Substitutions in an antibody Fv against a LysR family regulator

The target is a LysR family transcriptional regulator from Escherichia coli, possibly a single domain of it. The site is mostly helical and includes a short loop.

Target sequence: MMKIEPSILPSLAWFALIVRAGSFSIAASEMGITRAALSQNLKSLEERLNTKLIYRTTRNMSLTEEGQRLYEVLVSALGQIDDAL

Starting Fv: VH: DVQLQESGPSLVKPSQTLSLTCSVTGDSVGDRYWSWIRKFPGNRLEYMGYVSNTGDSYYNPSLKSRISITRDTSKNQYYLDLNSVTTEDTATYYCANNAMVYWGQGTLVTVSA VL: DIVLTQSPATLSVTPGNSVSLSCRASQSVEDDVHWYQQKSHESPRLLIKFASTLESGIPSRFSGSGSGTDFTLSINSVETEDFGMYFCQQSDGETVTFGGGTKLEIK

Predicted starting complex, target first:
């Protein structure tokens, strides 16, 4: 059973935004930060979870199996929050 | 819209700590990433670092042993502390959001004996 | 660190003419180059983000191009308000770096 500290929640939301955008550049622009800062945030999240979430190649960005599972849960959760607001 | 304003001393003696404040209006400091940048005489710009929306900081490796960037979300401010300054730290210091779309007006800090 | 080399250091132009400013990166930064204008006693102003995307509120006479290591800022029909310093900036590497600048001045 995994306990999630509240301080990880912004990084989870940003992970979902990166995946939705399909591009670090687009996600960074939407979030108002540099691409370097976004990559550092993703790396920090992956280290905290002790797992890779995104494979990064020169041509493609794709989810790992763990990244896909996390994204699916996050999309549902963020959607429910949006509906309540 | 988002506005940033630097404040602090304009003159600092060598070996002292340079301390600046950035006051932010139009957005919450706790929700975004915020940067410090400086411009030396001769128009050379240097990115100094940022503080994140969780309060974690990133520093340019060239400054890492001397720099601290912190925030106070209750005052909607973030701060620069640069330790052990020399005359080579004389520059105009800018606060900006992390993507460097919004900048403060800049404040000249002179380091001299 | 990734070094950005801007050329020329100074560019003299008669208003109404068009100019191009160069920024060359020491290694590929893909499209992660941004262009800023800075006039005397003012803060930097973002003109172009991600090599070619015009920032909201910036006149269409400004445009950017390039990818990898070679980037260009173009100003069609320079106006008197355009004189000042121009900097490129990258954020693909470990830390953000800026070019040394190009001064655009009246001929």
């Amino acid at each position: 059973m995994m306990k999630i500290e509240p301080s990880i929640l912004p990084s989870l939301a940003w992970f979902a935004l990166i995946v939705r955008a399909g591009s670090f550049s687009i996600a960074a622009s939407e979030m108002g930060i540099t691409r370097a800062a976004l990559s550092q945030n993703l790396k920090s999240l992956e280290e905290r979870l002790n797992t890779k979430l995104i494979y990064r190649t020169t041509r493609n960005m794709s989810l790992t199996e763990e990244g896909q599972r996390l994204y699916e849960v996050l999309v549902s959760a963020l959607g429910q929050i949006d509906d309540a607001l | 819209d988002v506005q940033l304003q630097e404040s602090g001393p304009s003159l600092v003696k060598p070996s002292q700590t340079l301390s600046l404040t950035c006051s932010v209006t139009g957005d919450s400091v706790g929700d975004r990433y915020w940067s410090w940048i400086r411009k030396f005489p001769g128009n050379r710009l240097e990115y100094m670092g940022y503080v994140s929306n969780t309060g974690d900081s990133y520093y340019n490796p060239s400054l890492k042993s001397r720099i601290s960037i912190t925030r106070d979300t209750s005052k909607n401010q973030y701060y620069l502390d640069l330790n052990s300054v020399t005359t080579e730290d004389t520059a105009t210091y800018y606060c900006a959001n992390n993507a460097m779309v919004y900048w403060g007006q800049g404040t000249l800090v002179t380091v001299s004996a | 660190d990734i070094v950005l080399t801007q050329s020329p250091a100074t560019l003299s132009v008669t208003p109404g003419n068009s100019v191009s400013l160069s920024c060359r990166a020491s290694q590929s930064v893909e499209d992660d180059v941004h262009w800023y204008q800075q006039k005397s006693h003012e803060s930097p102003r973002l003109l172009i983000k991600f090599a070619s995307t015009l920032e909201s509120g910036i006149p269409s006479r400004f445009s950017g191009s390039g990818s990898g290591t070679d980037f260009t800022l173009s100003i069609n029909s320079v106006e008197t308000e355009d004189f000042g310093m121009y900097f490129c900036q990258q954020s693909d590497g470990e830390t953000v770096t800026f070019g040394g600048g190009t001064k655009l001045e009246i001929k």

Binder residues carry H: (heavy chain) or L: (light chain), and target residues have no prefix. Numbering is sequential along each chain. All structures are predicted, and each outcome comes from comparing modelled interfaces, with nothing measured.

At the start, the heavy chain meets Trp14, the Gly32 to Thr34 loop, Ala37 and Gln40. The light chain touches Ser25, Thr34 and Ala36 and surrounds Arg35 with acidic side chains. Each mutant is compared with its parent, the best design so far.

Mutant 1. H:Tyr58Trp enlarges a CDR-H2 ring that rests against Gln40. For this variant, binding to the target probably persists unchanged. Tryptophan also lies against Gln40, so either ring seems to serve, although H:Ala99 loses its contacts with Gly32. The parent stays.

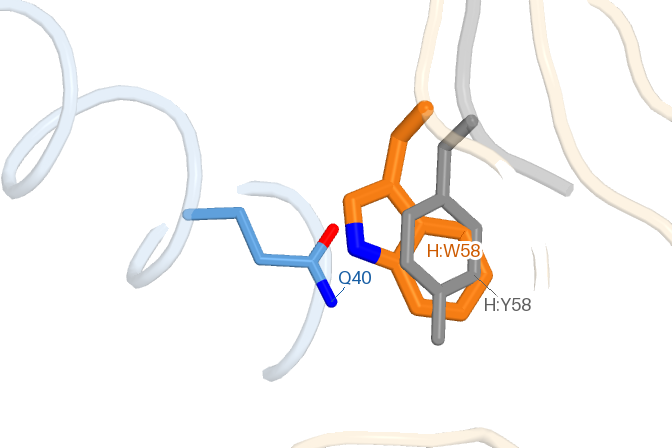
H:Tyr58Trp beside Gln40, with the old side chain gray, the new one orange and target residues blue. Dashes in these pictures mark polar contacts in a single prediction; the description keeps to bonds found in a majority of the models.

Mutant 2. H:Tyr33Met replaces a CDR-H1 ring touching Trp14, Ile33 and Ala37. This variant is predicted to be a stronger binder than the parent. Methionine keeps Trp14 and Ile33 and gives up Ala37, while Asn41 gains a hydrogen bond from H:Tyr50 and contact with H:Tyr58. A flexible, nonpolar side chain may let those neighbors settle closer. The substitution is carried forward.

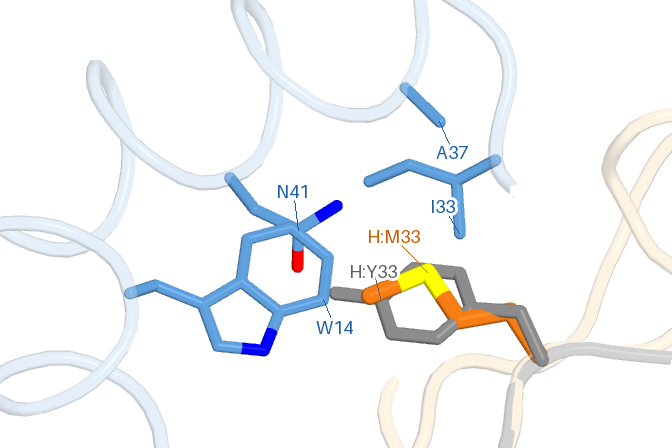
H:Tyr33Met with Trp14, Ile33, Ala37 and Asn41.

Mutant 3. H:Tyr50Leu comes with L:Asp32Tyr. The CDR-H2 tyrosine touches Ala37 and hydrogen-bonds to Gln40 and Asn41; the CDR-L1 aspartate forms a salt bridge with Arg35. With both substitutions, the binder is expected to grip the target far worse. It cannot be placed reliably and is dropped. Leucine lacks the hydrogen-bonding hydroxyl and tyrosine adds bulk near Arg35, but either could be responsible.

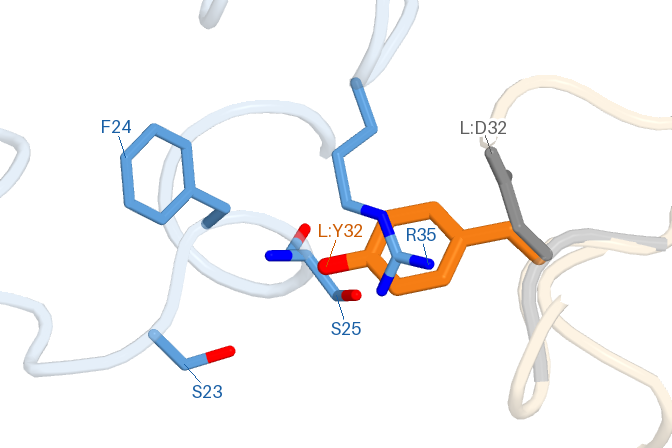
L:Asp32Tyr overlaid on the parent's pose, with Ser23, Phe24, Ser25 and Arg35.

Mutant 4. H:Tyr58Gln removes the ring lying on Gln40 and Asn41, and L:Asp32Glu lengthens the acid paired with Arg35. Predicted affinity goes down sharply. No dependable pose emerges, and the parent stays. Conserving charge does not protect this pair, though the effects of the missing ring and the longer acid cannot be separated here.

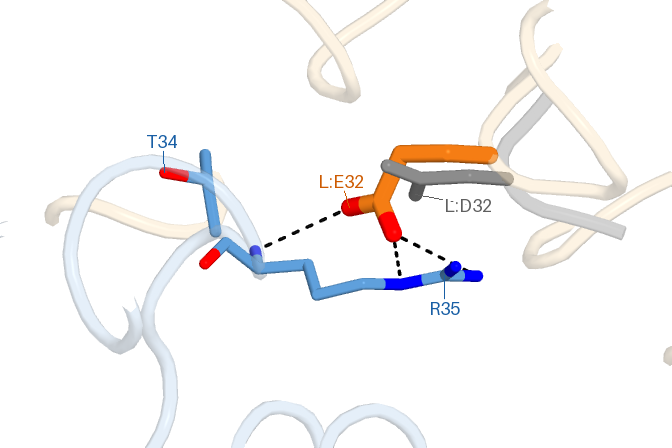
L:Asp32Glu near Thr34 and Arg35.

Mutant 5. L:Gly93Asn adds a side chain in CDR-L3, where glycine only grazes Ala36. Binding probably remains as it was. Asparagine also just skims Ala36. Elsewhere, H:Tyr50 leans on Gln40 and L:Asp31 hydrogen-bonds to Ser25, while the H:Ala99 backbone bond to Gly32 and the L:Asp32 salt bridge disappear. These shifts may cancel, and glycine is retained.

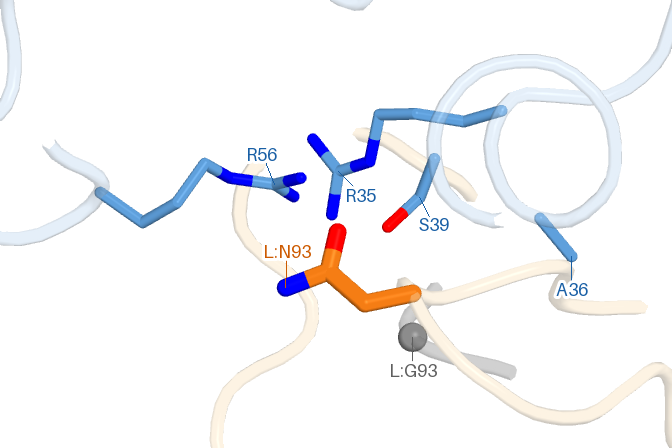
L:Gly93Asn with Arg35, Ala36, Ser39 and Arg56.

Mutant 6. H:Asn98Arg changes a CDR-H3 residue that sits against Ile33 and hydrogen-bonds to both the backbone and side chain of Thr34. The variant is modelled as a much weaker binder than the parent, with no trustworthy placement. A long, charged arginine probably cannot reproduce the small amide's close fit to this loop. Asparagine stays.

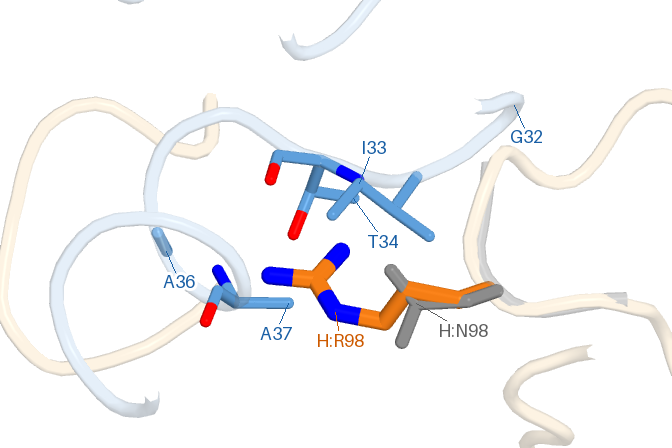
H:Asn98Arg overlaid on the parent's pose, with Gly32, Ile33, Thr34, Ala36 and Ala37.

Mutant 7. H:Tyr58Leu replaces the ring on Gln40 and Asn41, and L:Gly93Phe replaces the glycine brushing Ala36. With this pair, the binder is predicted to grip the target worse. Leucine reaches only Gln40, and phenylalanine scarcely meets Ala36 and Ser39. H:Tyr50 loses its hydrogen bonds to Gln40 and Asn41, and the L:Glu94 backbone loses its bond to Gln40. Disruption of this polar network may explain the decline, and neither substitution is kept.

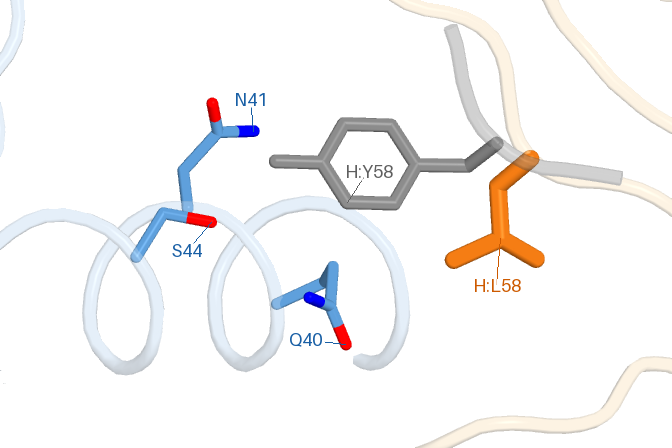
H:Tyr58Leu with Gln40, Asn41 and Ser44.

Mutant 8. H:Tyr58Ser, alone, puts a small polar side chain in place of that same ring on Gln40 and Asn41. Predicted affinity goes down. Serine hydrogen-bonds to Gln40, but this apparently does not repay the loss of a broad aromatic surface against the helix. Tyrosine stays.

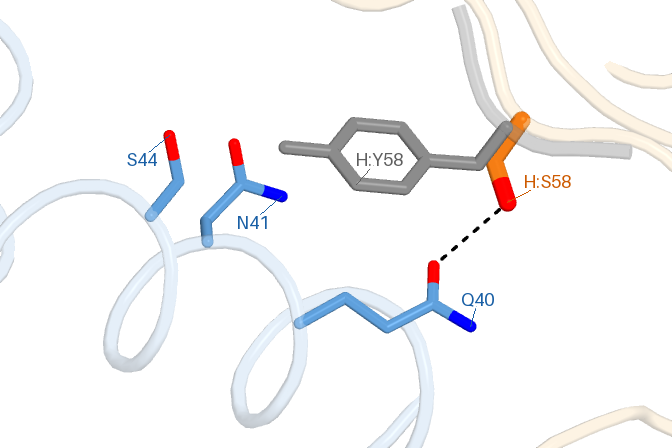
H:Tyr58Ser with Gln40, Asn41 and Ser44.

Mutant 9. L:Asp32Trp exchanges the acid lying against Arg35, and salt-bridged to it, for an indole. Binding probably deteriorates greatly. The pose is too uncertain to read contacts from. Tryptophan can stack on arginine, but this position may not have room for it. The parent is unchanged.

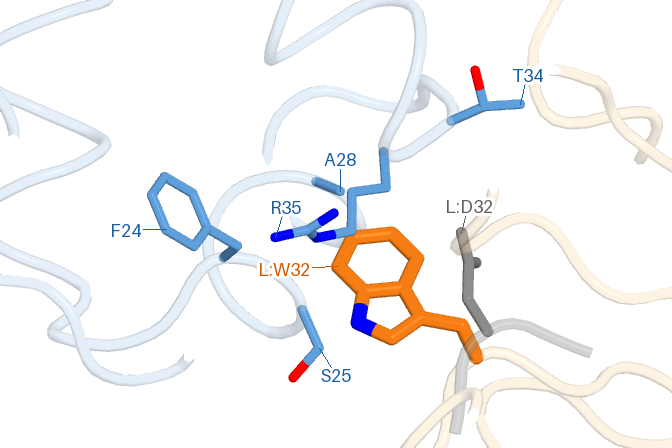
L:Asp32Trp with Phe24, Ser25, Ala28, Thr34 and Arg35.

Mutant 10. L:Ser91Ala and L:Asp92Leu alter CDR-L3. The serine touches Thr34 and shares a backbone hydrogen bond with Ala36; the aspartate salt-bridges to Arg35. This variant is computed to be a stronger binder than the parent. Alanine preserves the serine's contacts, which need no hydroxyl, and leucine lies against Arg35, while L:Asp31 and L:Asp32 also lose their salt bridges. Nonpolar contact with the arginine may be worth more than a crowd of acids, though neither substitution is tested alone. Both are carried forward.

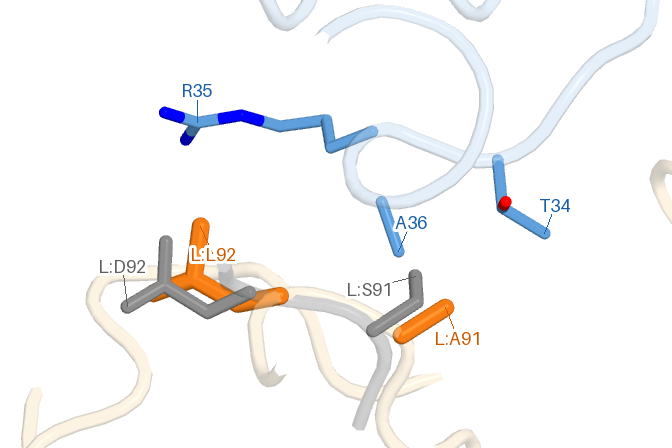
L:Ser91Ala and L:Asp92Leu with Thr34, Arg35 and Ala36.

Mutant 11. H:Asp56Tyr changes a CDR-H2 residue with no consistent target contact, and L:Gly93Asp changes the glycine at the edge of Ala36. The binder is expected to hold the target less well. Tyrosine reaches Gln40, Asn41 and Ser44, aspartate grazes Ala36, Ser39 and Gln40, and H:Thr54 hydrogen-bonds to Asn41. However, H:Tyr58 leaves Asn41 and L:Phe50 leaves Arg35. The added contacts may displace better ones, and the parent stays.

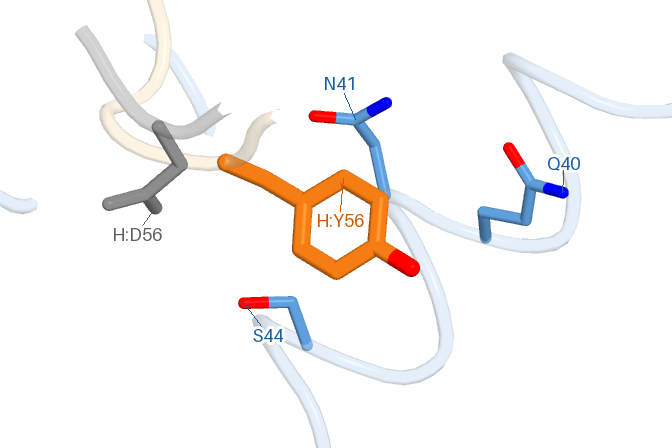
H:Asp56Tyr with Gln40, Asn41 and Ser44.

Mutant 12. L:Leu92Phe makes the side chain resting on Arg35 aromatic. Predicted affinity falls. Phenylalanine still meets Arg35, but L:Phe50 in CDR-L2 no longer does, suggesting that the rigid ring disturbs the fit around the arginine. Leucine is retained.

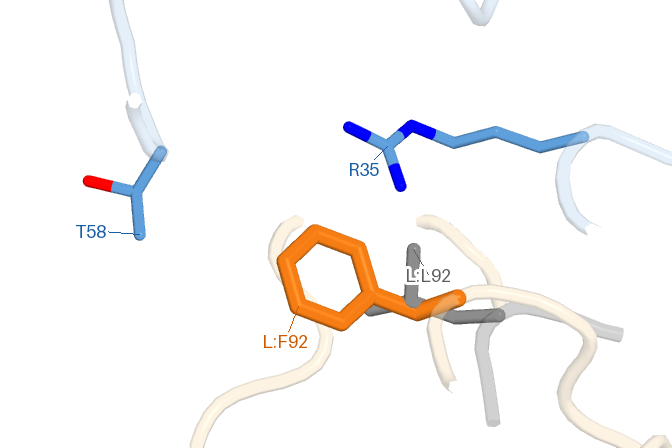
L:Leu92Phe with Arg35 and Thr58.

Mutant 13. H:Asn53Phe replaces a CDR-H2 amide that only brushes Trp14 in the parent. Binding probably improves greatly. Phenylalanine settles against Pro10, Ser11 and Trp14, and H:Ser52 gains a hydrogen bond to Asn41. The proline and tryptophan rings offer a nonpolar surface that phenylalanine likely buries much better than asparagine. This mutant becomes the parent.

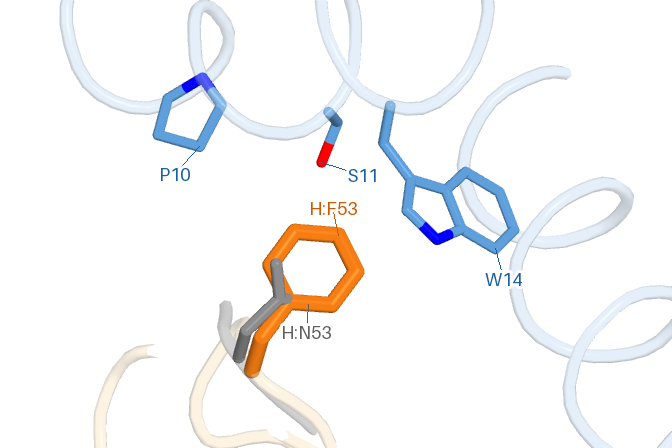
H:Asn53Phe with Pro10, Ser11 and Trp14.

Mutant 14. H:Asn98Leu puts a similarly sized hydrocarbon where the amide touches Ile33 and hydrogen-bonds to Thr34. The variant is predicted to be a far weaker binder and has no reliable pose. Since leucine and arginine both fare badly, the position seems to need compactness and hydrogen bonding together. Asparagine stays.

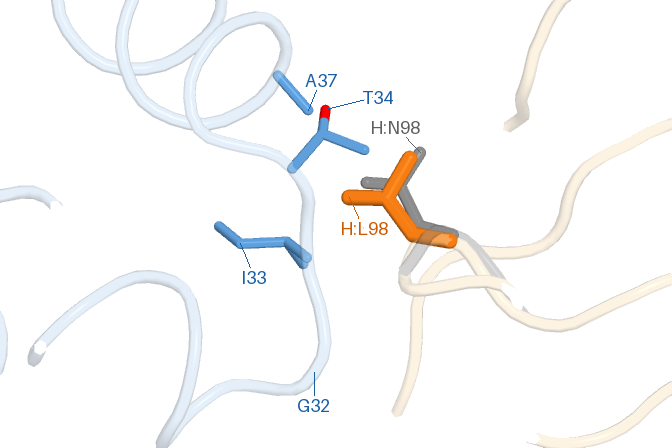
H:Asn98Leu overlaid on the parent's pose, with Gly32, Ile33, Thr34 and Ala37.

Mutant 15. L:Asp32Thr introduces a small, neutral, branched residue where aspartate now makes only glancing contact with Arg35. The modelled grip on the target is far worse, and the placement is uncertain. The parent's contacts do not explain so large a loss; aspartate may help shape the surrounding loops. It is retained.

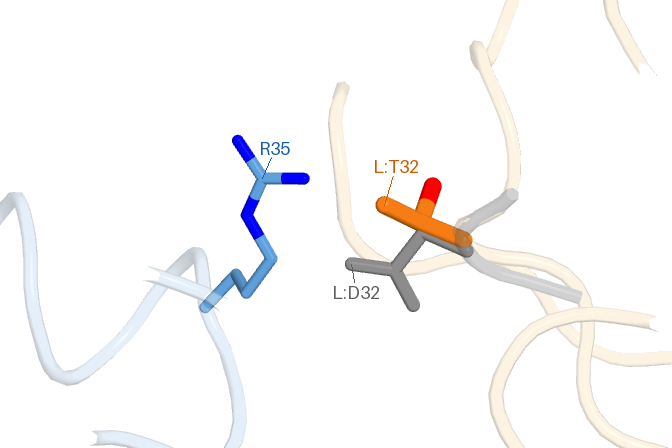
L:Asp32Thr overlaid on the parent's pose, with Arg35.

Mutant 16. H:Met33Tyr and H:Phe53Asn restore the starting heavy chain. Methionine currently touches Trp14, Ile33 and Asn41, and phenylalanine covers Pro10, Ser11 and Trp14. Predicted affinity drops steeply. Tyrosine contacts Trp14, Ile33 and Ala37 and hydrogen-bonds to Asn41, but asparagine reaches only Trp14, and H:Tyr50 and H:Ser52 lose their bonds to Asn41. This suggests that the nonpolar pair supports the neighboring hydrogen bonds as well as covering the target. The parent stays.

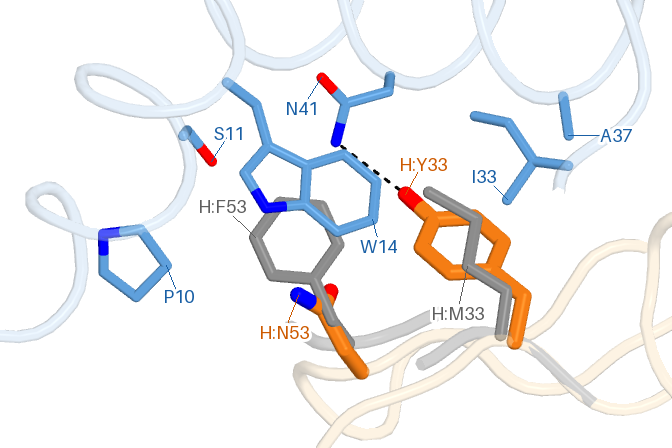
H:Met33Tyr and H:Phe53Asn with Pro10, Ser11, Trp14, Ile33, Ala37 and Asn41.

Mutant 17. L:Asp31Glu lengthens a CDR-L1 acid in faint contact with Ser25 and Arg35. Binding is probably unchanged. Glutamate makes no persistent contact with the target, so the position appears to contribute little in this parent. The substitution is not adopted.

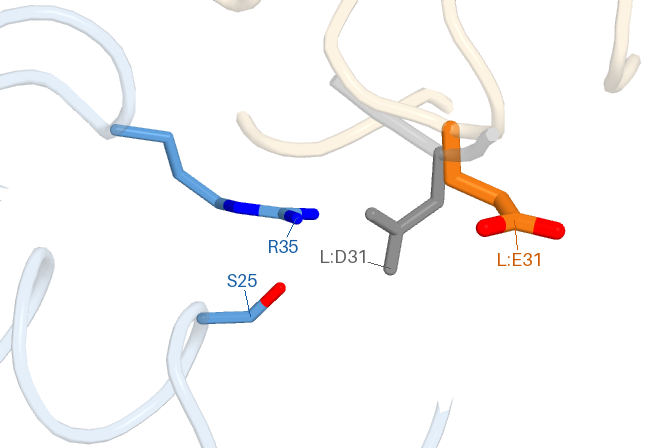
L:Asp31Glu with Ser25 and Arg35.

Mutant 18. L:Asp32Glu, now alone, lengthens the adjacent acid, which just reaches Arg35. This variant is expected to be a much weaker binder than the parent. It yields no dependable pose and is dropped. Charge alone is evidently insufficient, and the exact geometry of aspartate probably matters, though the target contacts do not show why.

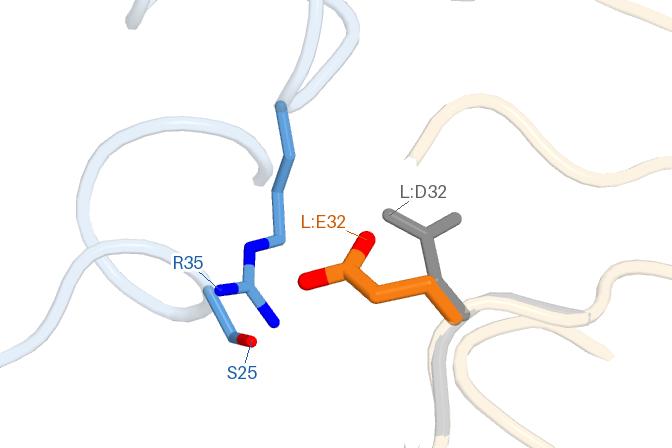
L:Asp32Glu overlaid on the parent's pose, with Ser25 and Arg35.

The best design is mutant 13, carrying H:Tyr33Met, H:Asn53Phe, L:Ser91Ala and L:Asp92Leu. It is predicted to bind far better than the starting Fv, and its interface is modelled with confidence.

Final Fv: VH: DVQLQESGPSLVKPSQTLSLTCSVTGDSVGDRMWSWIRKFPGNRLEYMGYVSFTGDSYYNPSLKSRISITRDTSKNQYYLDLNSVTTEDTATYYCANNAMVYWGQGTLVTVSA VL: DIVLTQSPATLSVTPGNSVSLSCRASQSVEDDVHWYQQKSHESPRLLIKFASTLESGIPSRFSGSGSGTDFTLSINSVETEDFGMYFCQQALGETVTFGGGTKLEIK

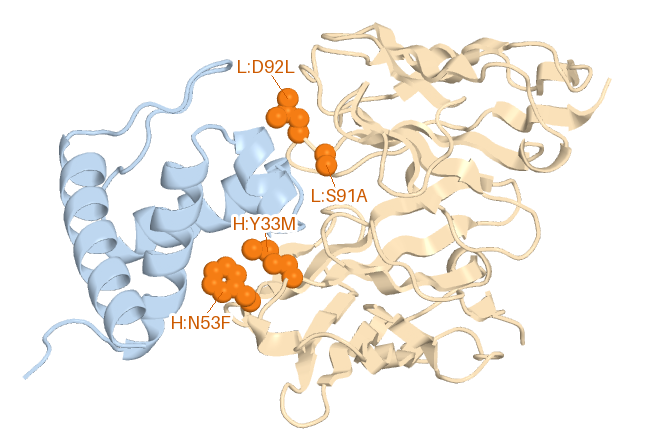
The whole final complex, with the target pale blue, the binder pale orange and side chains that differ from the start as orange spheres.

Against this target, the predictions favor nonpolar cover around Trp14: an aromatic ring at H:53 that extends to Pro10 and Ser11, and a flexible methionine at H:33 that also meets Ile33. Along Gln40 and Asn41, they favor an aromatic residue at H:58 beside hydrogen bonds from H:Tyr50, H:Ser52 and the L:Glu94 backbone. The target's loop is best served by the small amide of H:Asn98, flanked by backbone bonds from H:Ala99 to Gly32 and from L:Ala91 to Ala36. At Arg35, the preferred arrangement combines a salt bridge from L:Glu30 with packing by L:Phe50 and L:Leu92.

The predictions argue against replacing H:Asn98, shrinking H:Tyr58 to serine, putting phenylalanine at L:92, or adding contacts at the expense of existing ones. They also favor keeping L:Asp32, where every replacement tried comes with a large predicted loss, even though it hardly touches the target in the final model.